The target is the HTH HARE-type domain of the probable DNA-directed RNA polymerase subunit delta from Bacillus cereus.

Its sequence: CSMIEVVHSVLGDKKQATTFNELVQEIAQVLGLSQEQVNAKIAQFYTDLNIDGRFINLGENRWGLRSW

The starting antibody Fv, numbered sequentially along each chain: VH: QVQLVQSGAEVKKPGASVKVSCKASGYTFTDHPIEWVRQAPRQGLEWMGEIMTVFGFYRLNQKFKDRVTMTRDTSTSTVYMELSSLRSEDTAVYYCARLDYKRGLDYWGQGTLVTVSS VL: DIVMTQTPLSLSVTPGQPASISCRSSQSLVYGNGYTLLYWYLHKPGQPPQLLIYEASNRASGVPDRFSGSGSGTDFTLKISRVEAEDVGVYYCMQTREYPLTFGGGTKVEIK

Folding the sequences together gives this model.
Amino acid sequence: CSMIEVVHSVLGDKKQATTFNELVQEIAQVLGLSQEQVNAKIAQFYTDLNIDGRFINLGENRWGLRSW
Amino acid sequence: QVQLVQSGAEVKKPGASVKVSCKASGYTFTDHPIEWVRQAPRQGLEWMGEIMTVFGFYRLNQKFKDRVTMTRDTSTSTVYMELSSLRSEDTAVYYCARLDYKRGLDYWGQGTLVTVSS
Amino acid sequence: DIVMTQTPLSLSVTPGQPASISCRSSQSLVYGNGYTLLYWYLHKPGQPPQLLIYEASNRASGVPDRFSGSGSGTDFTLKISRVEAEDVGVYYCMQTREYPLTFGGGTKVEIK
Repeated sequence: CSMIEVVHSVLGDKKQATTFNELVQEIAQVLGLSQEQVNAKIAQFYTDLNIDGRFINLGENRWGLRSW
Repeated sequence: QVQLVQSGAEVKKPGASVKVSCKASGYTFTDHPIEWVRQAPRQGLEWMGEIMTVFGFYRLNQKFKDRVTMTRDTSTSTVYMELSSLRSEDTAVYYCARLDYKRGLDYWGQGTLVTVSS
Repeated sequence: DIVMTQTPLSLSVTPGQPASISCRSSQSLVYGNGYTLLYWYLHKPGQPPQLLIYEASNRASGVPDRFSGSGSGTDFTLKISRVEAEDVGVYYCMQTREYPLTFGGGTKVEIK
């Protein structure tokens, strides 16, 4: 399961702008990823987050749902 | 005005290293990765790798895995690409380019000629 | 790696006539529900490459209307409705759908 697949749920639960680092930590916990696995996935995750269209960078790498 | 300004031309001997700089201005430096693309004489464009300026992590074309490092300095909005163990076939113009996730490589540096000759 | 194949390798075009360049990818360039991560560049002698078309069909800022892109999935076309002298150079398609980023082999356009 990719990190991008759980972002909507994680942001939905937090209901507020979330820094990228916090988002990564929350998602890693949800998916049970080790730090090594996170490091291998983080570049693609960031790329996916920027392309997806459901998520918006609210400045200084803080992310939220476009639907908000 | 988005602008990428690269360091000047270099002449190197085989076995040496070269470090090319690329200074960005006119946008939020950490919002966009920087790509490195080269073109050898009479050849096409070849992607070398990408640095994610927000983190400093980088990805490389596998061809360059052991010979390229990339760094960035957020205080000066500058990225660096260093190519080691130079060979004559590394003679090329080296470009940095900004990645926009929607528009692709939308702004390019002016290019840096690196000549490797004995 | 996604292979990008351009045809033809070169074109010699009478000024004012149309030109058409093909680019095929070895895999779909569609991301998610509809973003097609295909780009066209023009590389003129002595200049860095210039973005012409993004997401297969959108003209970049400042690019004349005579340039248009079309296609989807794996098969893409760049058309120049009336070639002008300033259009001389090498055209490249490029994809960002997956790493490594890859370019087509290039199509040289010149005026005869």

Every structure here, and every gain, loss or tie, is computed rather than measured.

We begin in CDR-H2 and CDR-H3 of the heavy chain (HC), with HC F55->Q/HC Y101->Q. HC F55 rests against target F20 and Y46, while HC Y101 lies across target T47, N50 and I51. This candidate comes out far behind the starting design, our parent, in the prediction. No reliable binding pose emerges. Flexible amides probably cover these surfaces less well than rings, though we cannot divide the blame between the mutations.

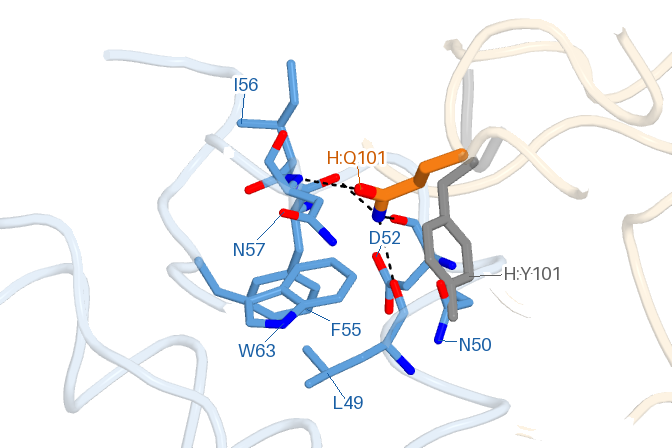
HC Y101->Q is shown near target N50, D52 and W63, with the old binder overlaid on the new pose, the old side chain gray, the new one orange and target residues blue. In every panel, a dashed line is a polar contact in that particular model; the discussion ignores those that don't recur across predictions.

The next candidate brings in the light chain (LC): HC Y101->H/LC V30->L. The tyrosine touches target T47, N50 and I51, whereas the valine, in CDR-L1, makes no consistent contact. The pair lands far behind the parent, without a trustworthy pose. Suspicion falls on HC 101, since that is the position in contact.

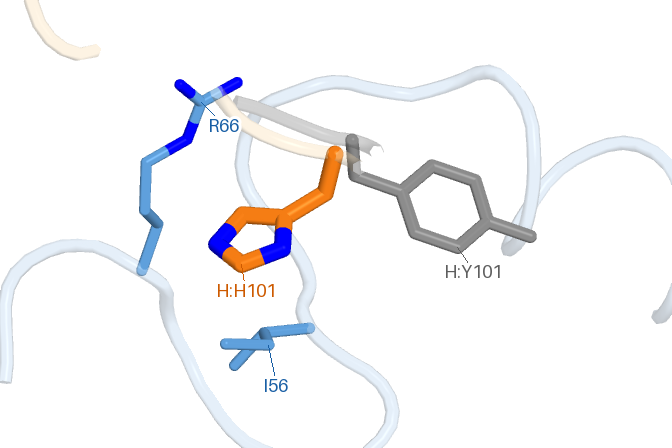
HC Y101->H appears with target I56 and R66, the old binder overlaid on the new pose.

Now take HC F55->L alone, which swaps the ring against target F20 and Y46 for a branched aliphatic side chain. It comes out behind, and its placement on the target is uncertain. Leucine keeps the hydrophobic character, so this parent may depend on the ring's larger surface.

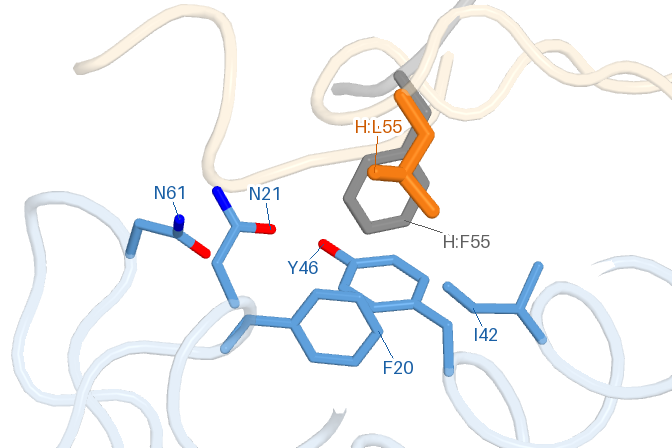
HC F55->L is drawn with target F20, I42 and Y46.

In HC Y101->Q/LC Y35->W, an amide replaces the ring on target T47, N50 and I51, and tryptophan replaces a CDR-L1 tyrosine that only grazes target I51, D52 and G53. The prediction puts this far behind, with no settled pose. Whatever the tryptophan does by itself, it does not rescue a design with glutamine at HC 101.

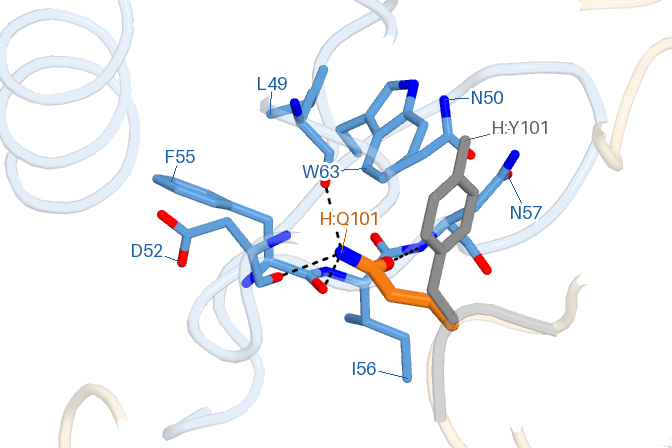
HC Y101->Q is seen near target N50, D52 and W63, the old binder superposed on the new pose.

What about HC Y101->N, a short amide in place of the ring that covers target T47, N50 and I51? It finishes far behind the parent. We get no dependable contacts to inspect, but changing this one position is enough to unsettle the modelled complex, plausibly through lost packing.

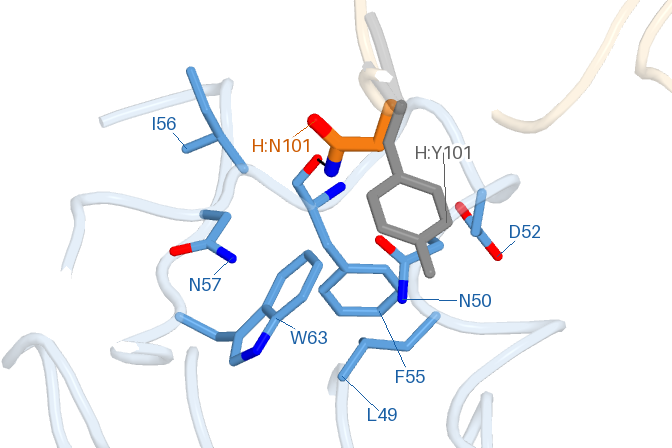
HC Y101->N is shown with target L49, N50 and W63, the old binder overlaid on the new pose.

HC Y101->H, by itself, keeps an aromatic ring where tyrosine meets target T47, N50 and I51. It too comes out far behind, lacking a convincing pose. So the earlier histidine candidate does not need its LC mutation to fail. Histidine is probably too small or too polar for this patch.

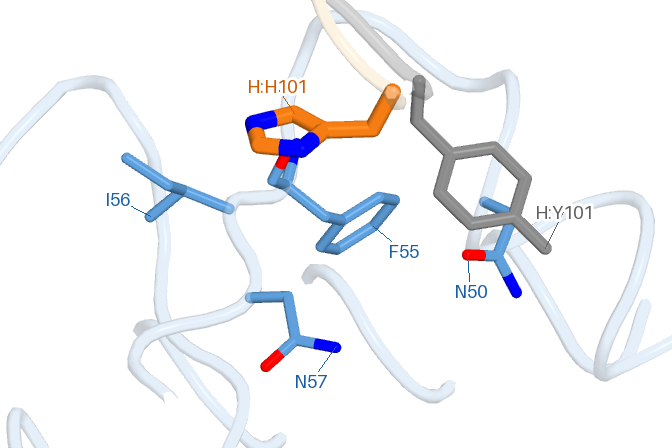
HC Y101->H appears beside target N50, I56 and N57, the old binder superposed on the new pose.

Let's look at the same exchange in CDR-L1, LC Y31->H. This tyrosine hydrogen-bonds to target D48 and leans on both D48 and I51. The candidate comes out about level, and we keep the parent. Histidine retains target I51 but loses D48. Meanwhile, HC R59 reaches target Q44, and LC N33 touches target D52 and hydrogen-bonds to the I51 backbone. Those gains may offset the loss.

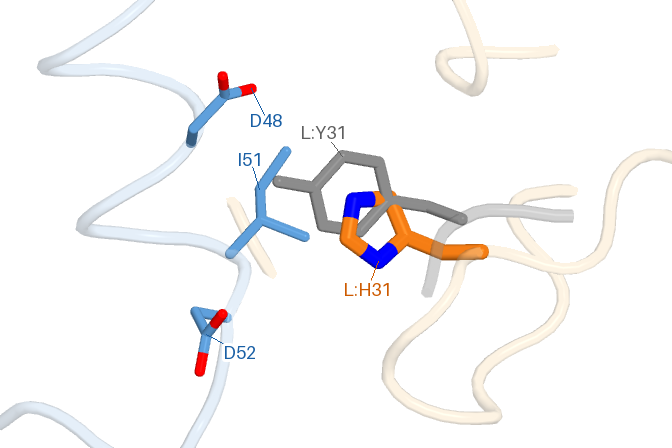
LC Y31->H is drawn with target D48, I51 and D52.

With HC F55->S, a small hydroxyl side chain replaces the ring against target F20 and Y46. This falls far behind in the prediction, and no pose is credible. The drop exceeds that for leucine, which suggests that nonpolar bulk matters here.

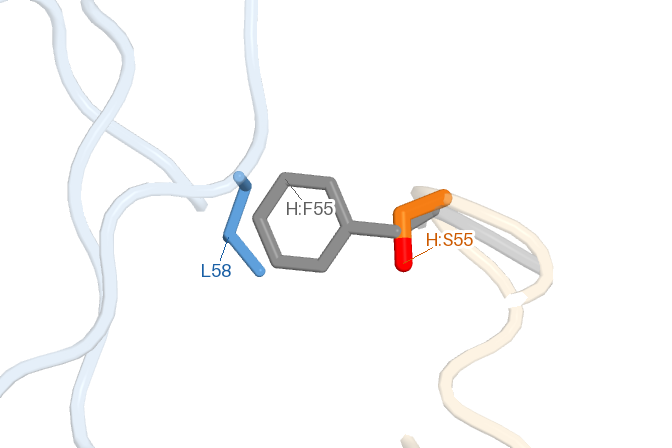
HC F55->S is shown with target L58, the old binder overlaid on the new pose.

Consider HC Y101->F/LC Y35->R. The first mutation removes the hydroxyl from the ring on target T47, N50 and I51; the second replaces the tyrosine that skims target I51, D52 and G53. The candidate comes out ahead and becomes the parent. HC F101 sits against target Y46, T47 and N50, while LC R35 and LC N33 both gain hydrogen bonds to the target I51 backbone. Arginine's reach and hydrogen-bond donors suit an exposed backbone carbonyl, which may help, but the mutations arrive together and neither gets sole credit.

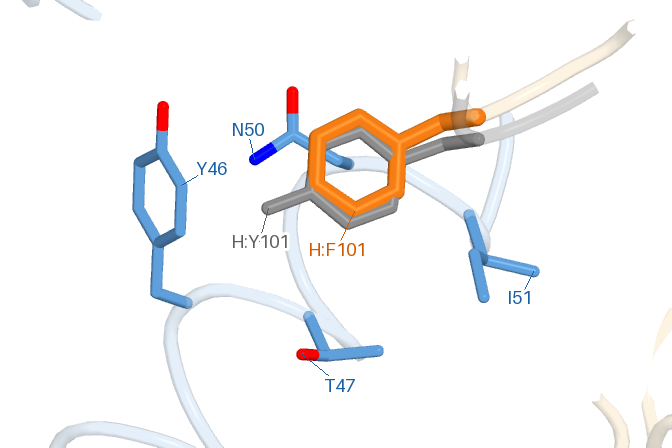
HC Y101->F is seen among target Y46, T47, N50 and I51.

On this parent we revisit HC F55->L, again replacing the ring that contacts target F20 and Y46. This time it edges slightly ahead and is carried forward. Leucine holds only target F20, so the contacts do not explain the gain. Perhaps firmer anchoring elsewhere makes the ring dispensable. Notice that one mutation can point in opposite directions on different parents.

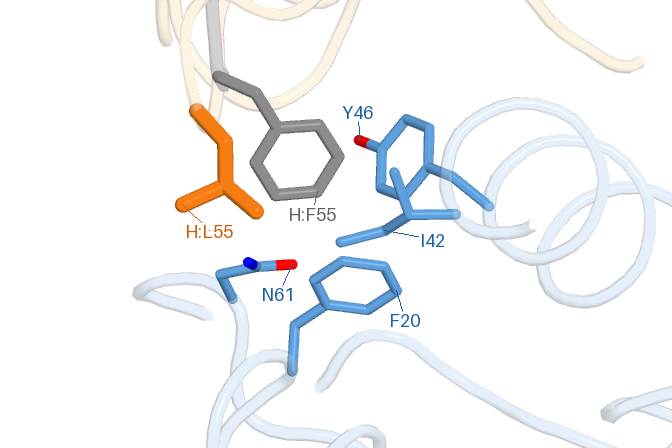
HC F55->L appears with target F20, I42, Y46 and N61.

HC F101->Y returns the hydroxyl to a ring that, in the current parent, touches target Y46, T47, N50 and I51. The prediction is roughly a tie, so the parent stays. Tyrosine meets the same residues, while HC P33 loses contact with target Y46. The six-membered ring seems to do the work, with the hydroxyl adding little.

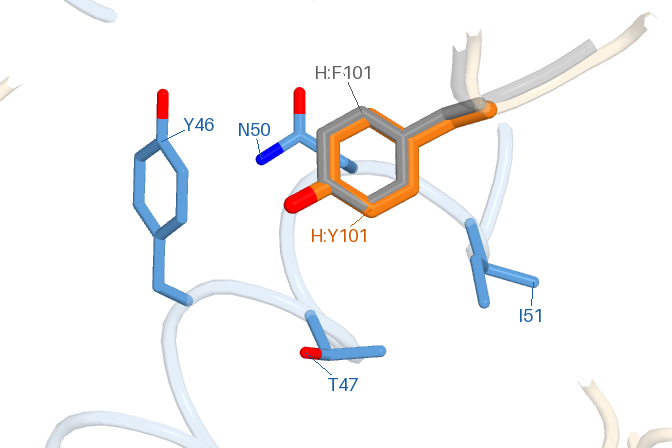
HC F101->Y is drawn with target Y46, T47, N50 and I51.

HC F101->L puts an aliphatic side chain in place of that same ring on target Y46, T47, N50 and I51. It trails the parent by a wide margin and cannot be placed with confidence. Hydrophobicity alone is apparently insufficient: this stretch of target helix seems to need a broad, flat face.

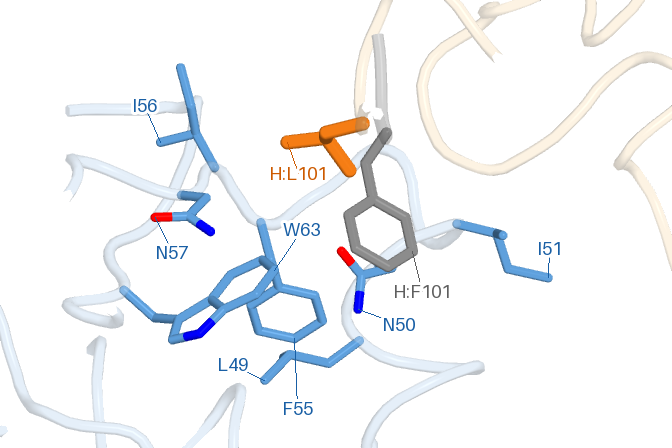
HC F101->L is shown near target N50, I51 and W63, the old binder superposed on the new pose.

Next comes HC M52->I/HC F101->Y. The methionine, in CDR-H2, contacts target A43 and Y46, and the phenylalanine covers target Y46, T47, N50 and I51. This candidate comes out far ahead and takes over as parent. Both new side chains keep those partners. HC L55 gains target Y46, while HC P33 loses it and HC D31 gives up a hydrogen bond to target N57. Because the tyrosine alone makes little difference, the comparison points to isoleucine, at least alongside that tyrosine. Its stiffer, branched shape may fit the helix more snugly than methionine does.

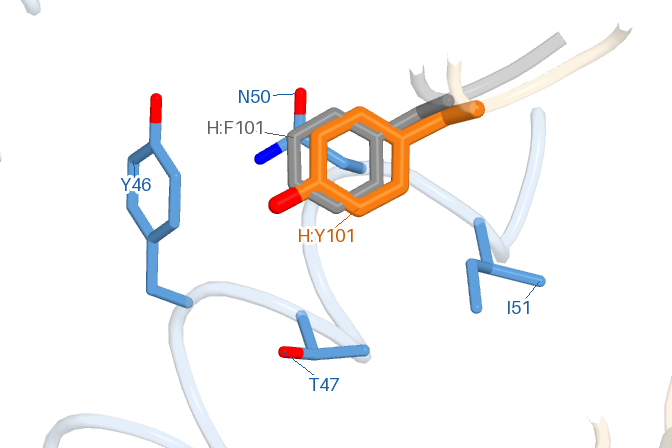
HC F101->Y, one mutation of the pair, appears with target Y46, T47, N50 and I51.

Further along CDR-H2, HC F57->I replaces a ring resting on target I42. The prediction places it ahead, making it the new parent. Isoleucine contacts target A43 instead. A compact side chain may settle more easily against the shallow surface that alanine leaves on the helix.

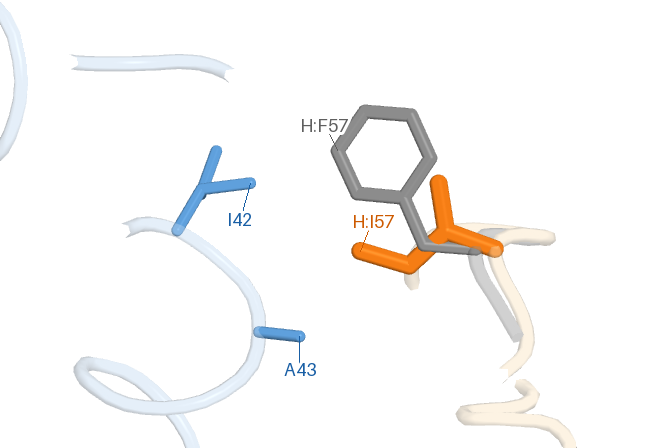
HC F57->I is seen beside target I42 and A43.

In the same loop we have HC V54->H/HC L55->F. The valine touches target Y46 and N61, and the leucine touches target F20 and Y46. The pair comes out far behind, and the parent stands. Histidine contacts and hydrogen-bonds to target N61 but loses Y46, while phenylalanine keeps leucine's partners. Elsewhere, LC N33 gains contact with target D52, and LC Y99 loses target T47. The new hydrogen bond may be poor compensation for nonpolar packing on target Y46, or two larger neighbors may crowd each other; we cannot separate their effects.

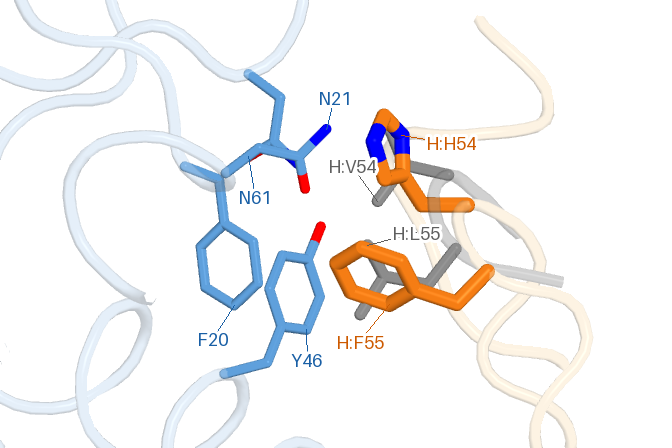
HC V54->H/HC L55->F is drawn with target F20, N21, Y46 and N61.

The best design overall therefore carries HC M52->I/HC F55->L/HC F57->I/LC Y35->R, with tyrosine at HC 101 as at the start. It comes out far ahead of the starting design in the prediction, with a confidently modelled interface.

Its sequence: VH: QVQLVQSGAEVKKPGASVKVSCKASGYTFTDHPIEWVRQAPRQGLEWMGEIITVLGIYRLNQKFKDRVTMTRDTSTSTVYMELSSLRSEDTAVYYCARLDYKRGLDYWGQGTLVTVSS VL: DIVMTQTPLSLSVTPGQPASISCRSSQSLVYGNGRTLLYWYLHKPGQPPQLLIYEASNRASGVPDRFSGSGSGTDFTLKISRVEAEDVGVYYCMQTREYPLTFGGGTKVEIK

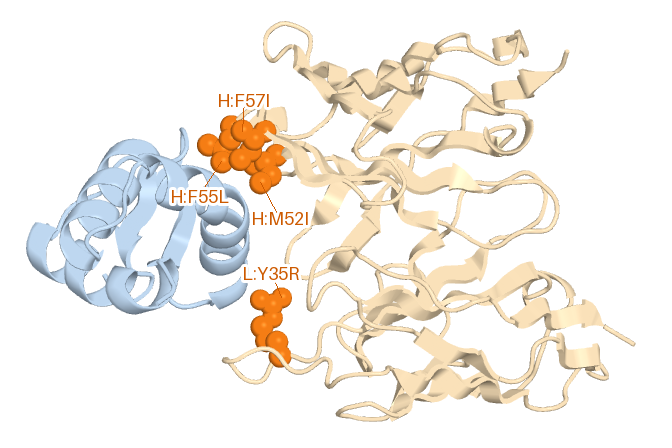
The whole final complex shows the target in pale blue and the binder in pale orange, with side chains that differ from the start as orange spheres.

So what does this target want? The predictions favor tyrosine or phenylalanine at HC 101, spread across the helical surface of target Y46, T47, N50 and I51. Beside it, they favor compact hydrophobic side chains in CDR-H2: HC I52, V54, L55 and I57 together cover target F20, A43 and Y46, although leucine's small advantage depends on the parent.

Hydrogen bonds surround that core in the favored model. HC R59 bonds to target Q44 and T47, LC R35 to the target I51 backbone, and LC N33 to the backbone of target I51 and D52. LC Y31 bonds to target D48, though histidine does about as well on the starting design. LC L37 and LC Y99 add packing against target I51 and T47, respectively.

The predictions argue against amides, histidine or leucine at HC 101, against serine and possibly glutamine at HC 55, and against pairing histidine at HC 54 with phenylalanine at HC 55.